A helical minibinder against Erysipelothrix segregation and condensation protein B

The site on segregation and condensation protein B from Erysipelothrix poses a problem of mixed chemistry. A binder must cover hydrophobic side chains on helices and loops while accommodating the charged and polar groups among them.

Target sequence: MTDFAIIEGILFAFGEEGVDKEQLMLALGIDDEAFNNKIQDYKISLMDSNRGLELVEFGSVYKLITKKELHETISDMLEFNKNRQLSQAALETLAIIAYKQPITRLEIEEIRGVNSDMMCRRLEALDLIQECGRADSVGRPILYEVTNSFMDVFKLTSLKELPEIKIEMLEENNELFK

Starting binder, 75 residues: SEALELLYMAAVYYETMQAAKRALREGMPLAKIKRDLDKLQAHVEKNYAKPTVDYARRRLKELPPEIQAMFRRMQ

All structures here, and every gain, loss or lack of change in binding, are computational estimates rather than measurements. Each step modifies the best design so far, called the incumbent, and is compared with it.

Step 1. If we introduce asparagine in place of Arg35 and lysine in place of Tyr55, the prediction is much looser binding. Arg35, on binder helix 2, has no stable target contact, whereas Tyr55, on helix 3, lies against target Gln88 and Glu92 and hydrogen-bonds to the latter. Losing that ring is a plausible cause, but the variant cannot be placed reliably and the substitutions are not separated. The starting design remains the incumbent.

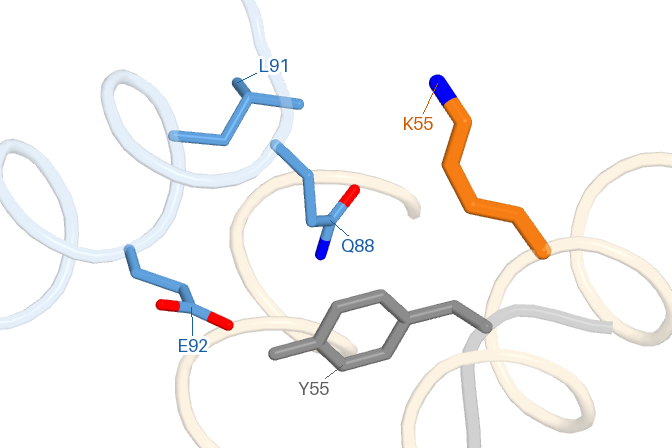
Lysine in place of Tyr55 near target Gln88, Leu91 and Glu92, with the old side chain gray, the new one orange and target residues blue. Each close-up shows one of several predicted models, with close polar atoms joined by dashes; some don't hold up in repeat predictions, and the text doesn't count them.

Step 2. Modeling suggests that, with glutamate in place of Ala10, the binder loses much of its affinity. This helix 1 alanine rests against target Glu92. Glutamate adds contact with target Ala95 but brings two negative charges together, and binder Tyr55 loses its hold on Glu92. Repulsion probably outweighs the new contacts, and the substitution is dropped.

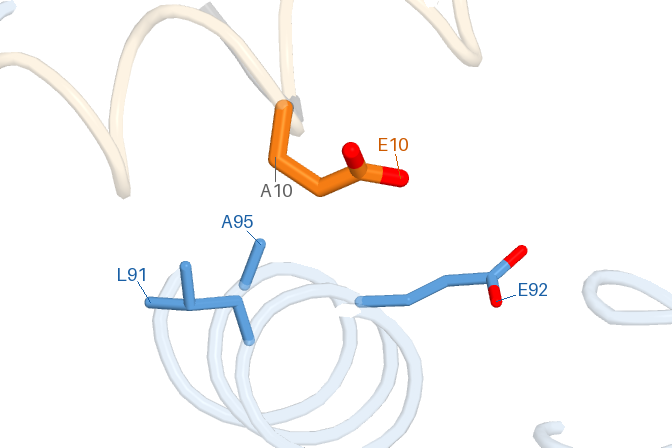
Glutamate in place of Ala10, with target Leu91, Glu92 and Ala95.

Step 3. When lysine is introduced in place of Pro65, the predicted complex is tighter. Neither residue makes a lasting target contact from this helix 3 position, although binder His43 now meets target Met169. Removing proline may steady the helix, but the contacts offer little explanation. Lys65 is carried forward.

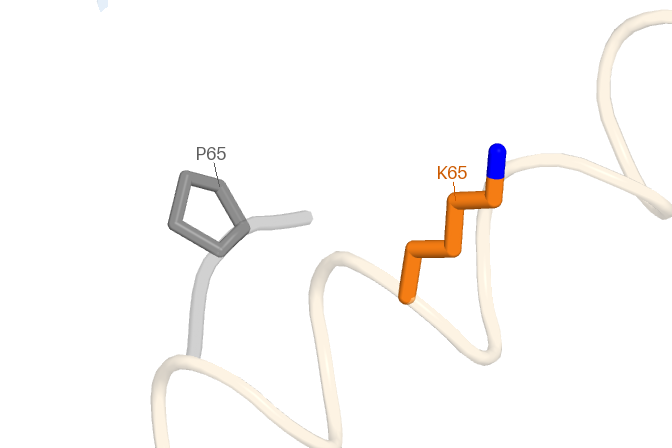
Lysine in place of Pro65, with the old binder overlaid on the new pose and no target residue near enough to draw.

Step 4. Phenylalanine in place of Met17, with methionine in place of His43, is predicted to be binding-neutral. Either residue at position 17 only grazes target Ile111, while position 43, on helix 2, trades target Met169 for Leu170. One hydrophobic contact seems to replace another, and the incumbent stands.

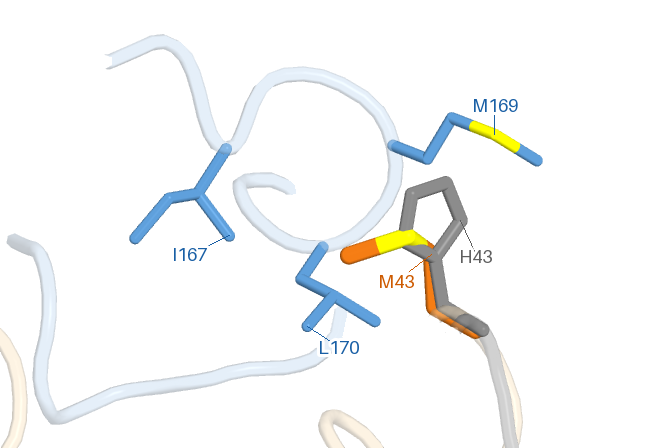
Methionine in place of His43, with target Ile167, Met169 and Leu170.

Step 5. Glycine in place of Ala11, with isoleucine in place of Met28, is computed to be neutral for binding. Ala11 fits against target Tyr99 and Ile165, whereas glycine merely brushes Ala95 and Ile165. Binder loop position 28 moves from target Glu175 to Lys178. New contacts with target Leu170 and Phe177 may offset the lost packing. Neither substitution is kept.

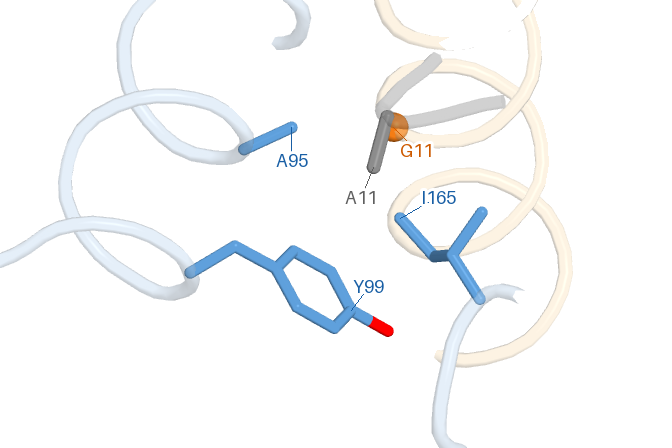
Glycine in place of Ala11, with target Ala95, Tyr99 and Ile165.

Step 6. If we introduce leucine in place of Ala11, we can expect far looser binding. No reliable pose emerges. Since glycine is tolerated in step 5, the space beside target Tyr99 and Ile165 probably admits only a small residue. Ala11 stays.

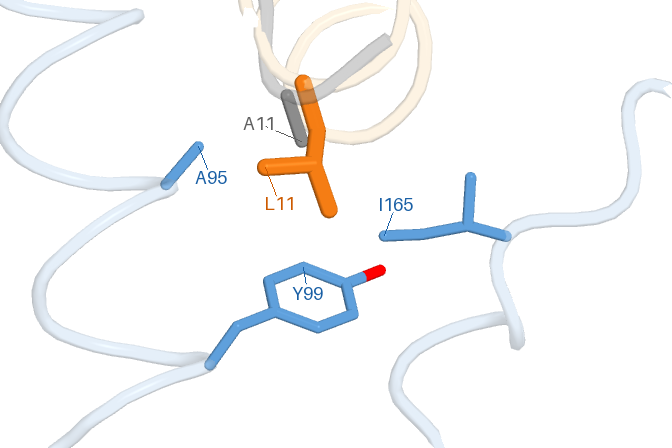
Leucine in place of Ala11, with target Ala95, Tyr99 and Ile165.

Step 7. Modeling suggests a large loss of affinity with asparagine in place of Leu4 and tryptophan in place of Tyr14. Position 4 exchanges hydrophobic packing on target Leu156 and Pro163 for a hydrogen bond to the Phe154 backbone. Tryptophan keeps target Ile96 and Ile111 but leaves Glu92 and Arg112 for Lys100, whose salt bridge with binder Glu15 disappears. Either substitution could be responsible, and both are discarded.

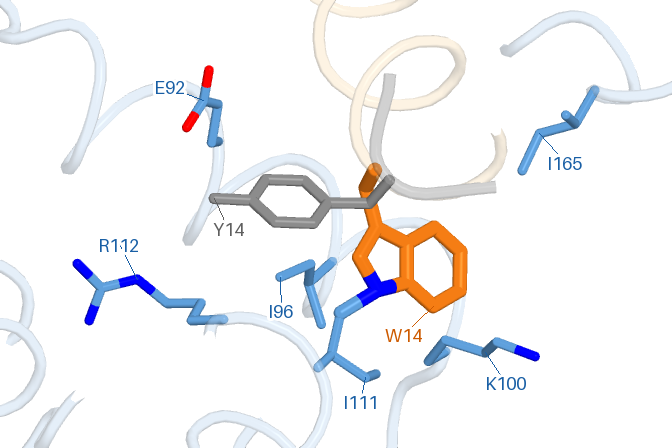
Tryptophan in place of Tyr14, with target Glu92, Ile96, Lys100, Ile111, Arg112 and Ile165.

Step 8. When histidine is introduced in place of Gln18, the modelled complex is about as tight as before. Glutamine skims target Glu110 and Ile111, and histidine settles more fully on Ile111. That extra packing apparently counts for little, and Gln18 stays.

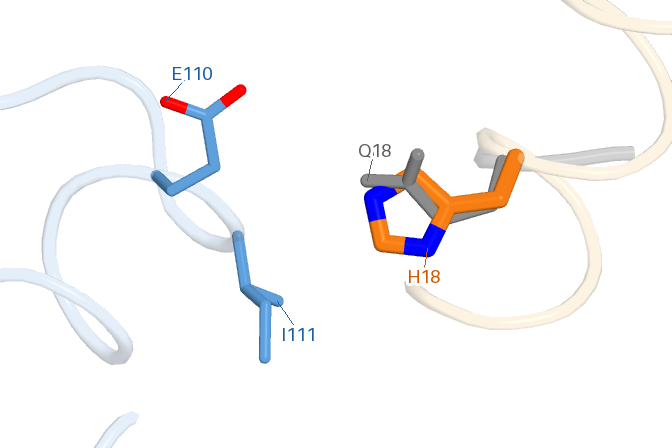
Histidine in place of Gln18, with target Glu110 and Ile111.

Step 9. Histidine in place of Tyr8, with glycine in place of Lys61, is a predicted gain for binding. The smaller ring keeps target Pro163 and shifts its backbone hydrogen bond from target Lys166 to Glu164. It gives up target Ile165, which binder Val12 now covers. Position 61, on helix 3, makes no stable contact in either form. A better fit to the target loop is plausible, though neither substitution is tested alone. Both enter the incumbent.

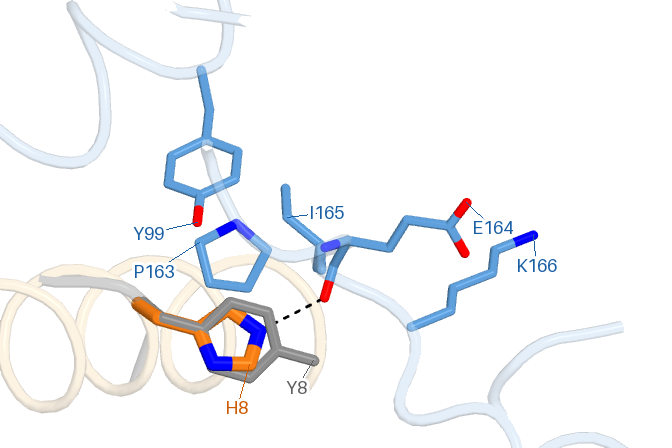
Histidine in place of Tyr8, with target Tyr99 and the loop from Pro163 to Lys166.

Step 10. Valine in place of Tyr14 is predicted to be neutral for binding. It retains packing on target Glu92 and Ile96 but loses Ile111, Arg112 and the hydrogen bond to Glu92. Binder Tyr13 and Gln18 take up contacts with Glu92 and Ile111, respectively, which may compensate. The incumbent is unchanged.

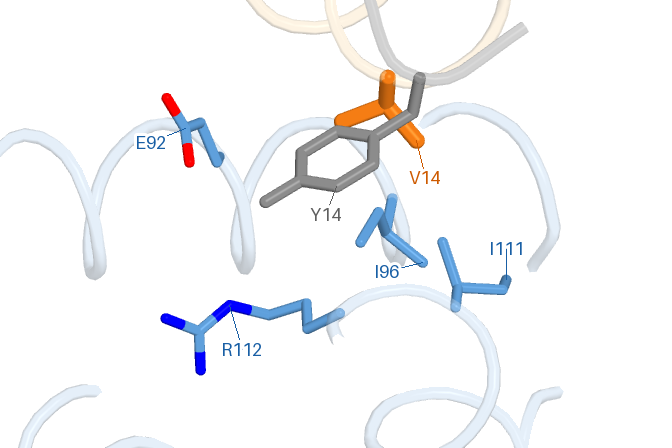
Valine in place of Tyr14, with target Glu92, Ile96, Ile111 and Arg112.

Step 11. If we introduce lysine in place of Ala3 and histidine in place of Tyr55, computed binding is much looser. Lysine keeps alanine's contact with target Phe154 and adds Asn83. Histidine retains target Gln88 but loses Glu92, and binder Arg58 and Arg59 both release Gln88. Disruption of this polar cluster may be the cause, though Lys3 could contribute. Neither is kept.

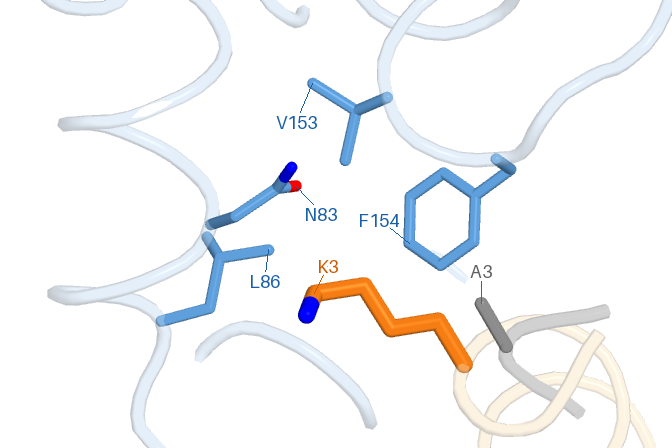
Lysine in place of Ala3, with target Asn83, Leu86, Val153 and Phe154.

Step 12. Modeling suggests that, with isoleucine in place of Ala19, affinity falls sharply. Alanine sits against target Leu176, while isoleucine meets Ile167 in a different binding pose. The branched side chain probably does not fit the original arrangement, and Ala19 stays.

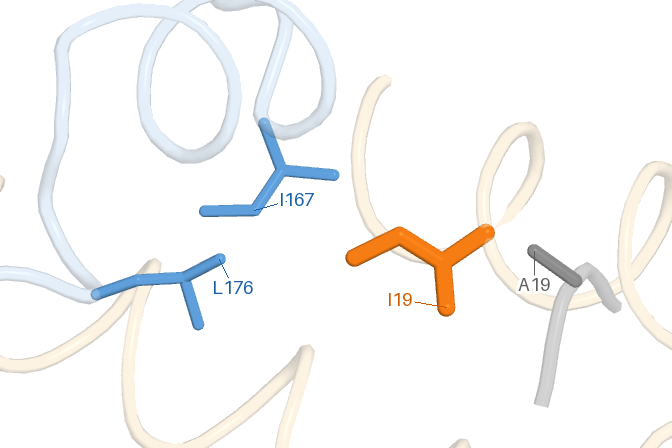
Isoleucine in place of Ala19, with target Ile167 and Leu176.

Step 13. When valine is introduced in place of Leu6, the complex is predicted to be essentially no different in strength. Both side chains contact target Leu91, although the pose shifts and some contacts elsewhere lapse. A shorter hydrophobic group appears sufficient, but the incumbent keeps Leu6.

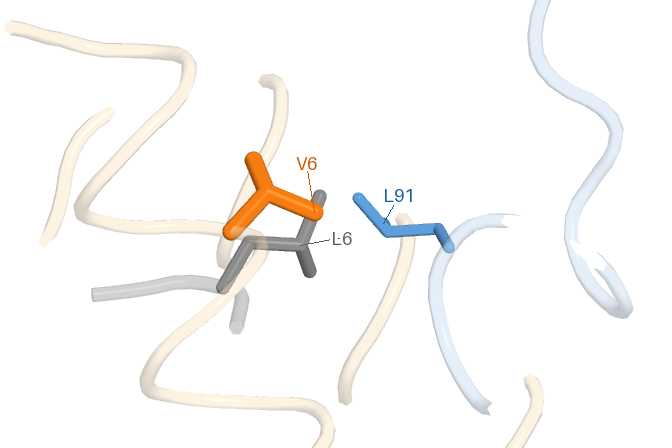
Valine in place of Leu6, with target Leu91.

Step 14. Aspartate in place of Ala19, with tyrosine in place of Arg59, is a large predicted loss for binding. Aspartate leaves target Leu176 for Phe177 and a salt bridge with Lys166. Tyrosine keeps target Gln88 but cannot reproduce arginine's salt bridge with Glu92. Binder helix 1 also sheds contacts with target Leu91 and Ile165. Either substitution may account for the loss, and both are dropped.

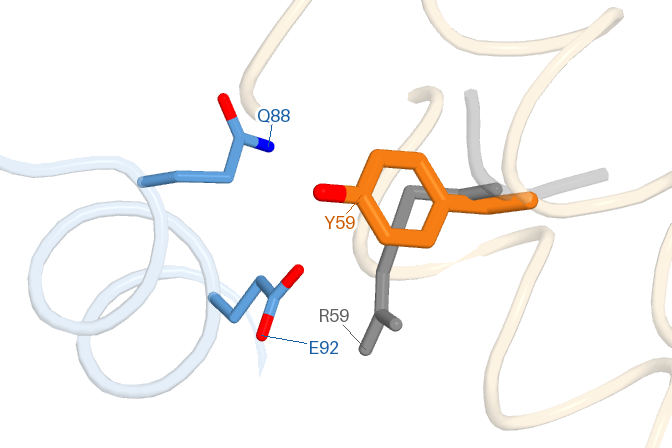
Tyrosine in place of Arg59, with target Gln88 and Glu92.

Step 15. Phenylalanine in place of Tyr14, with arginine in place of Met17, is computed to be favorable for binding. Phenylalanine preserves packing on target Glu92, Ile96, Ile111 and Arg112 without the hydroxyl's hydrogen bond, which appears dispensable, as in step 10. Arginine, like methionine, scarcely reaches Ile111, and binder Lys39 gains a hydrogen bond to the target Asn173 backbone. The credit cannot be divided, and both substitutions are carried forward.

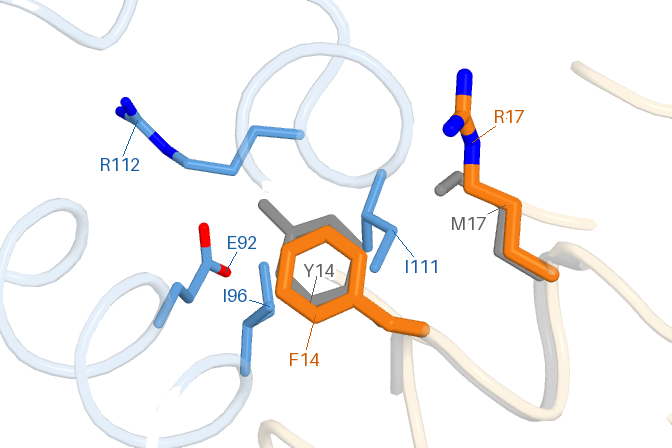
Phenylalanine in place of Tyr14 and arginine in place of Met17, with target Glu92, Ile96, Ile111 and Arg112.

Step 16. If we introduce histidine in place of Leu6 and isoleucine in place of Phe14, looser binding is expected. Histidine still meets target Leu91, but with a more polar surface, and isoleucine loses target Ile111 and Arg112. Valine loses these too without penalty in step 10, so shorter reach alone is an uncertain explanation. The incumbent stands.

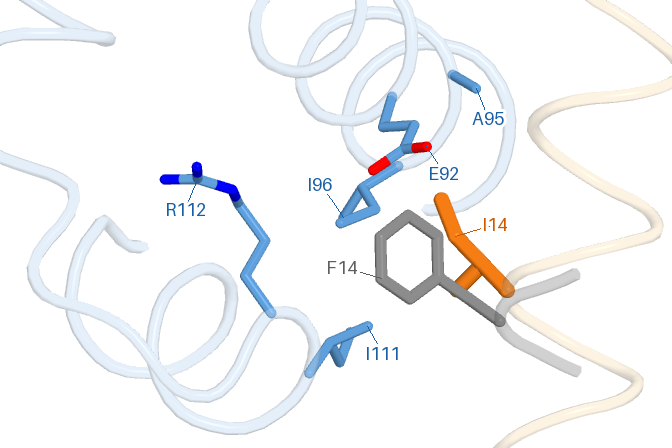
Isoleucine in place of Phe14, with target Glu92, Ala95, Ile96, Ile111 and Arg112.

Step 17. Modeling suggests that the binder loses affinity with serine in place of Gln18 and leucine in place of loop residue Tyr48. Their light contacts, with target Ile111 and Ile167 respectively, vanish, as does the hydrogen bond from binder Lys39 to target Asn173. These small losses may add up, and neither substitution is retained.

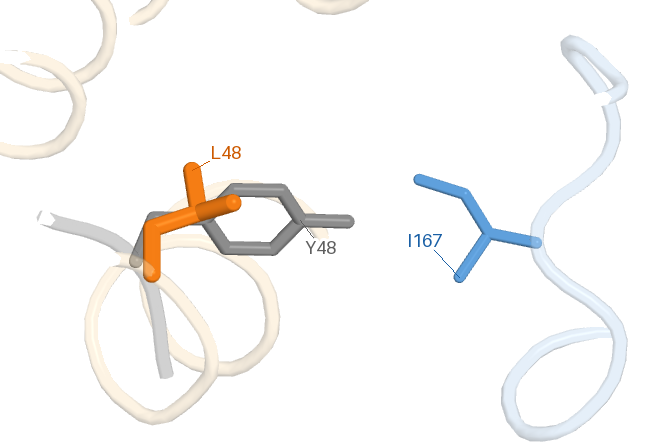
Leucine in place of Tyr48, with target Ile167.

Step 18. When proline is introduced in place of Leu6 and arginine in place of Glu15, the predicted complex is weaker. Proline nearly loses target Leu91 and may distort helix 1. Arginine keeps target Ile165 and adds Lys166 and Phe177, but forfeits the salt bridge with Lys100. Either could be costly, and both are discarded.

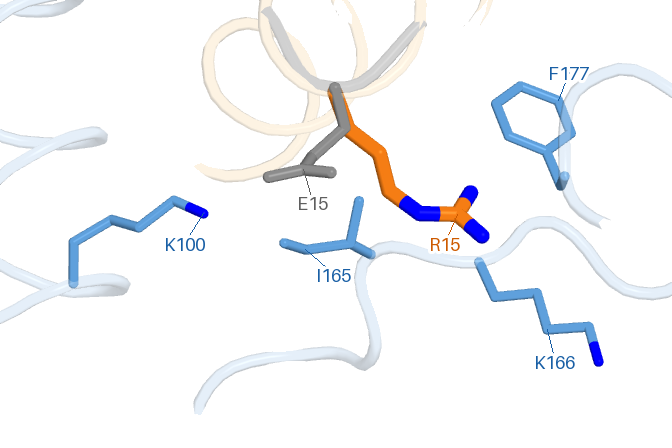
Arginine in place of Glu15, with target Lys100, Ile165, Lys166 and Phe177.

The best design overall is that of step 15, carrying His8, Phe14, Arg17, Gly61 and Lys65. It has a confidently modelled interface and is predicted to bind far better than the start.

Final binder: SEALELLHMAAVYFETRQAAKRALREGMPLAKIKRDLDKLQAHVEKNYAKPTVDYARRRLGELPKEIQAMFRRMQ

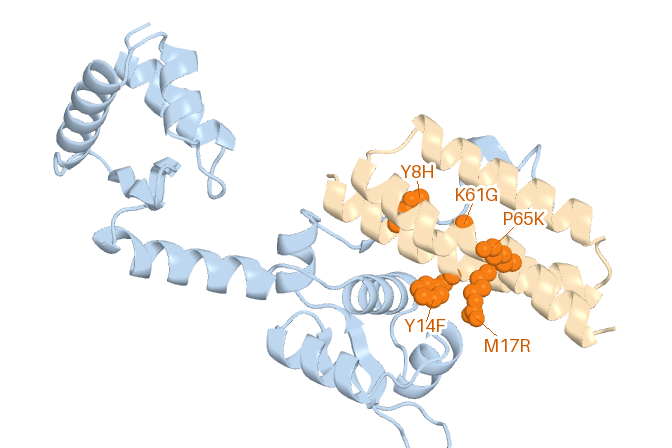
The final complex, with the target pale blue, the binder pale orange and side chains that differ from the start as orange spheres.

The predictions favor a largely hydrophobic face on binder helix 1. Leu4 covers target Leu156 and Pro163, Leu7 lies among target Leu91, Leu94, Ala95, Phe150 and Phe154, and position 6 accepts leucine or valine. Positions 10, 11 and 19 do well with alanine. The best design has histidine at 8 against the target loop and phenylalanine at 14 against target Ile96 and Ile111, though each arrives with a second substitution. On helix 2, Leu37 and Leu40 cover target Leu170, Leu176 and Phe177.

The favored designs also keep complementary polar groups: binder Glu15 pairs with target Lys100, and Tyr55, Arg58 and Arg59 engage target Gln88 and Glu92. Away from the interface, lysine is preferred to proline at 65. The clearest things to avoid are a negative charge at 10 and bulk at 11 or 19. Replacing Leu4, Glu15, Tyr55 or Arg59 also looks risky, although that evidence comes only from paired substitutions.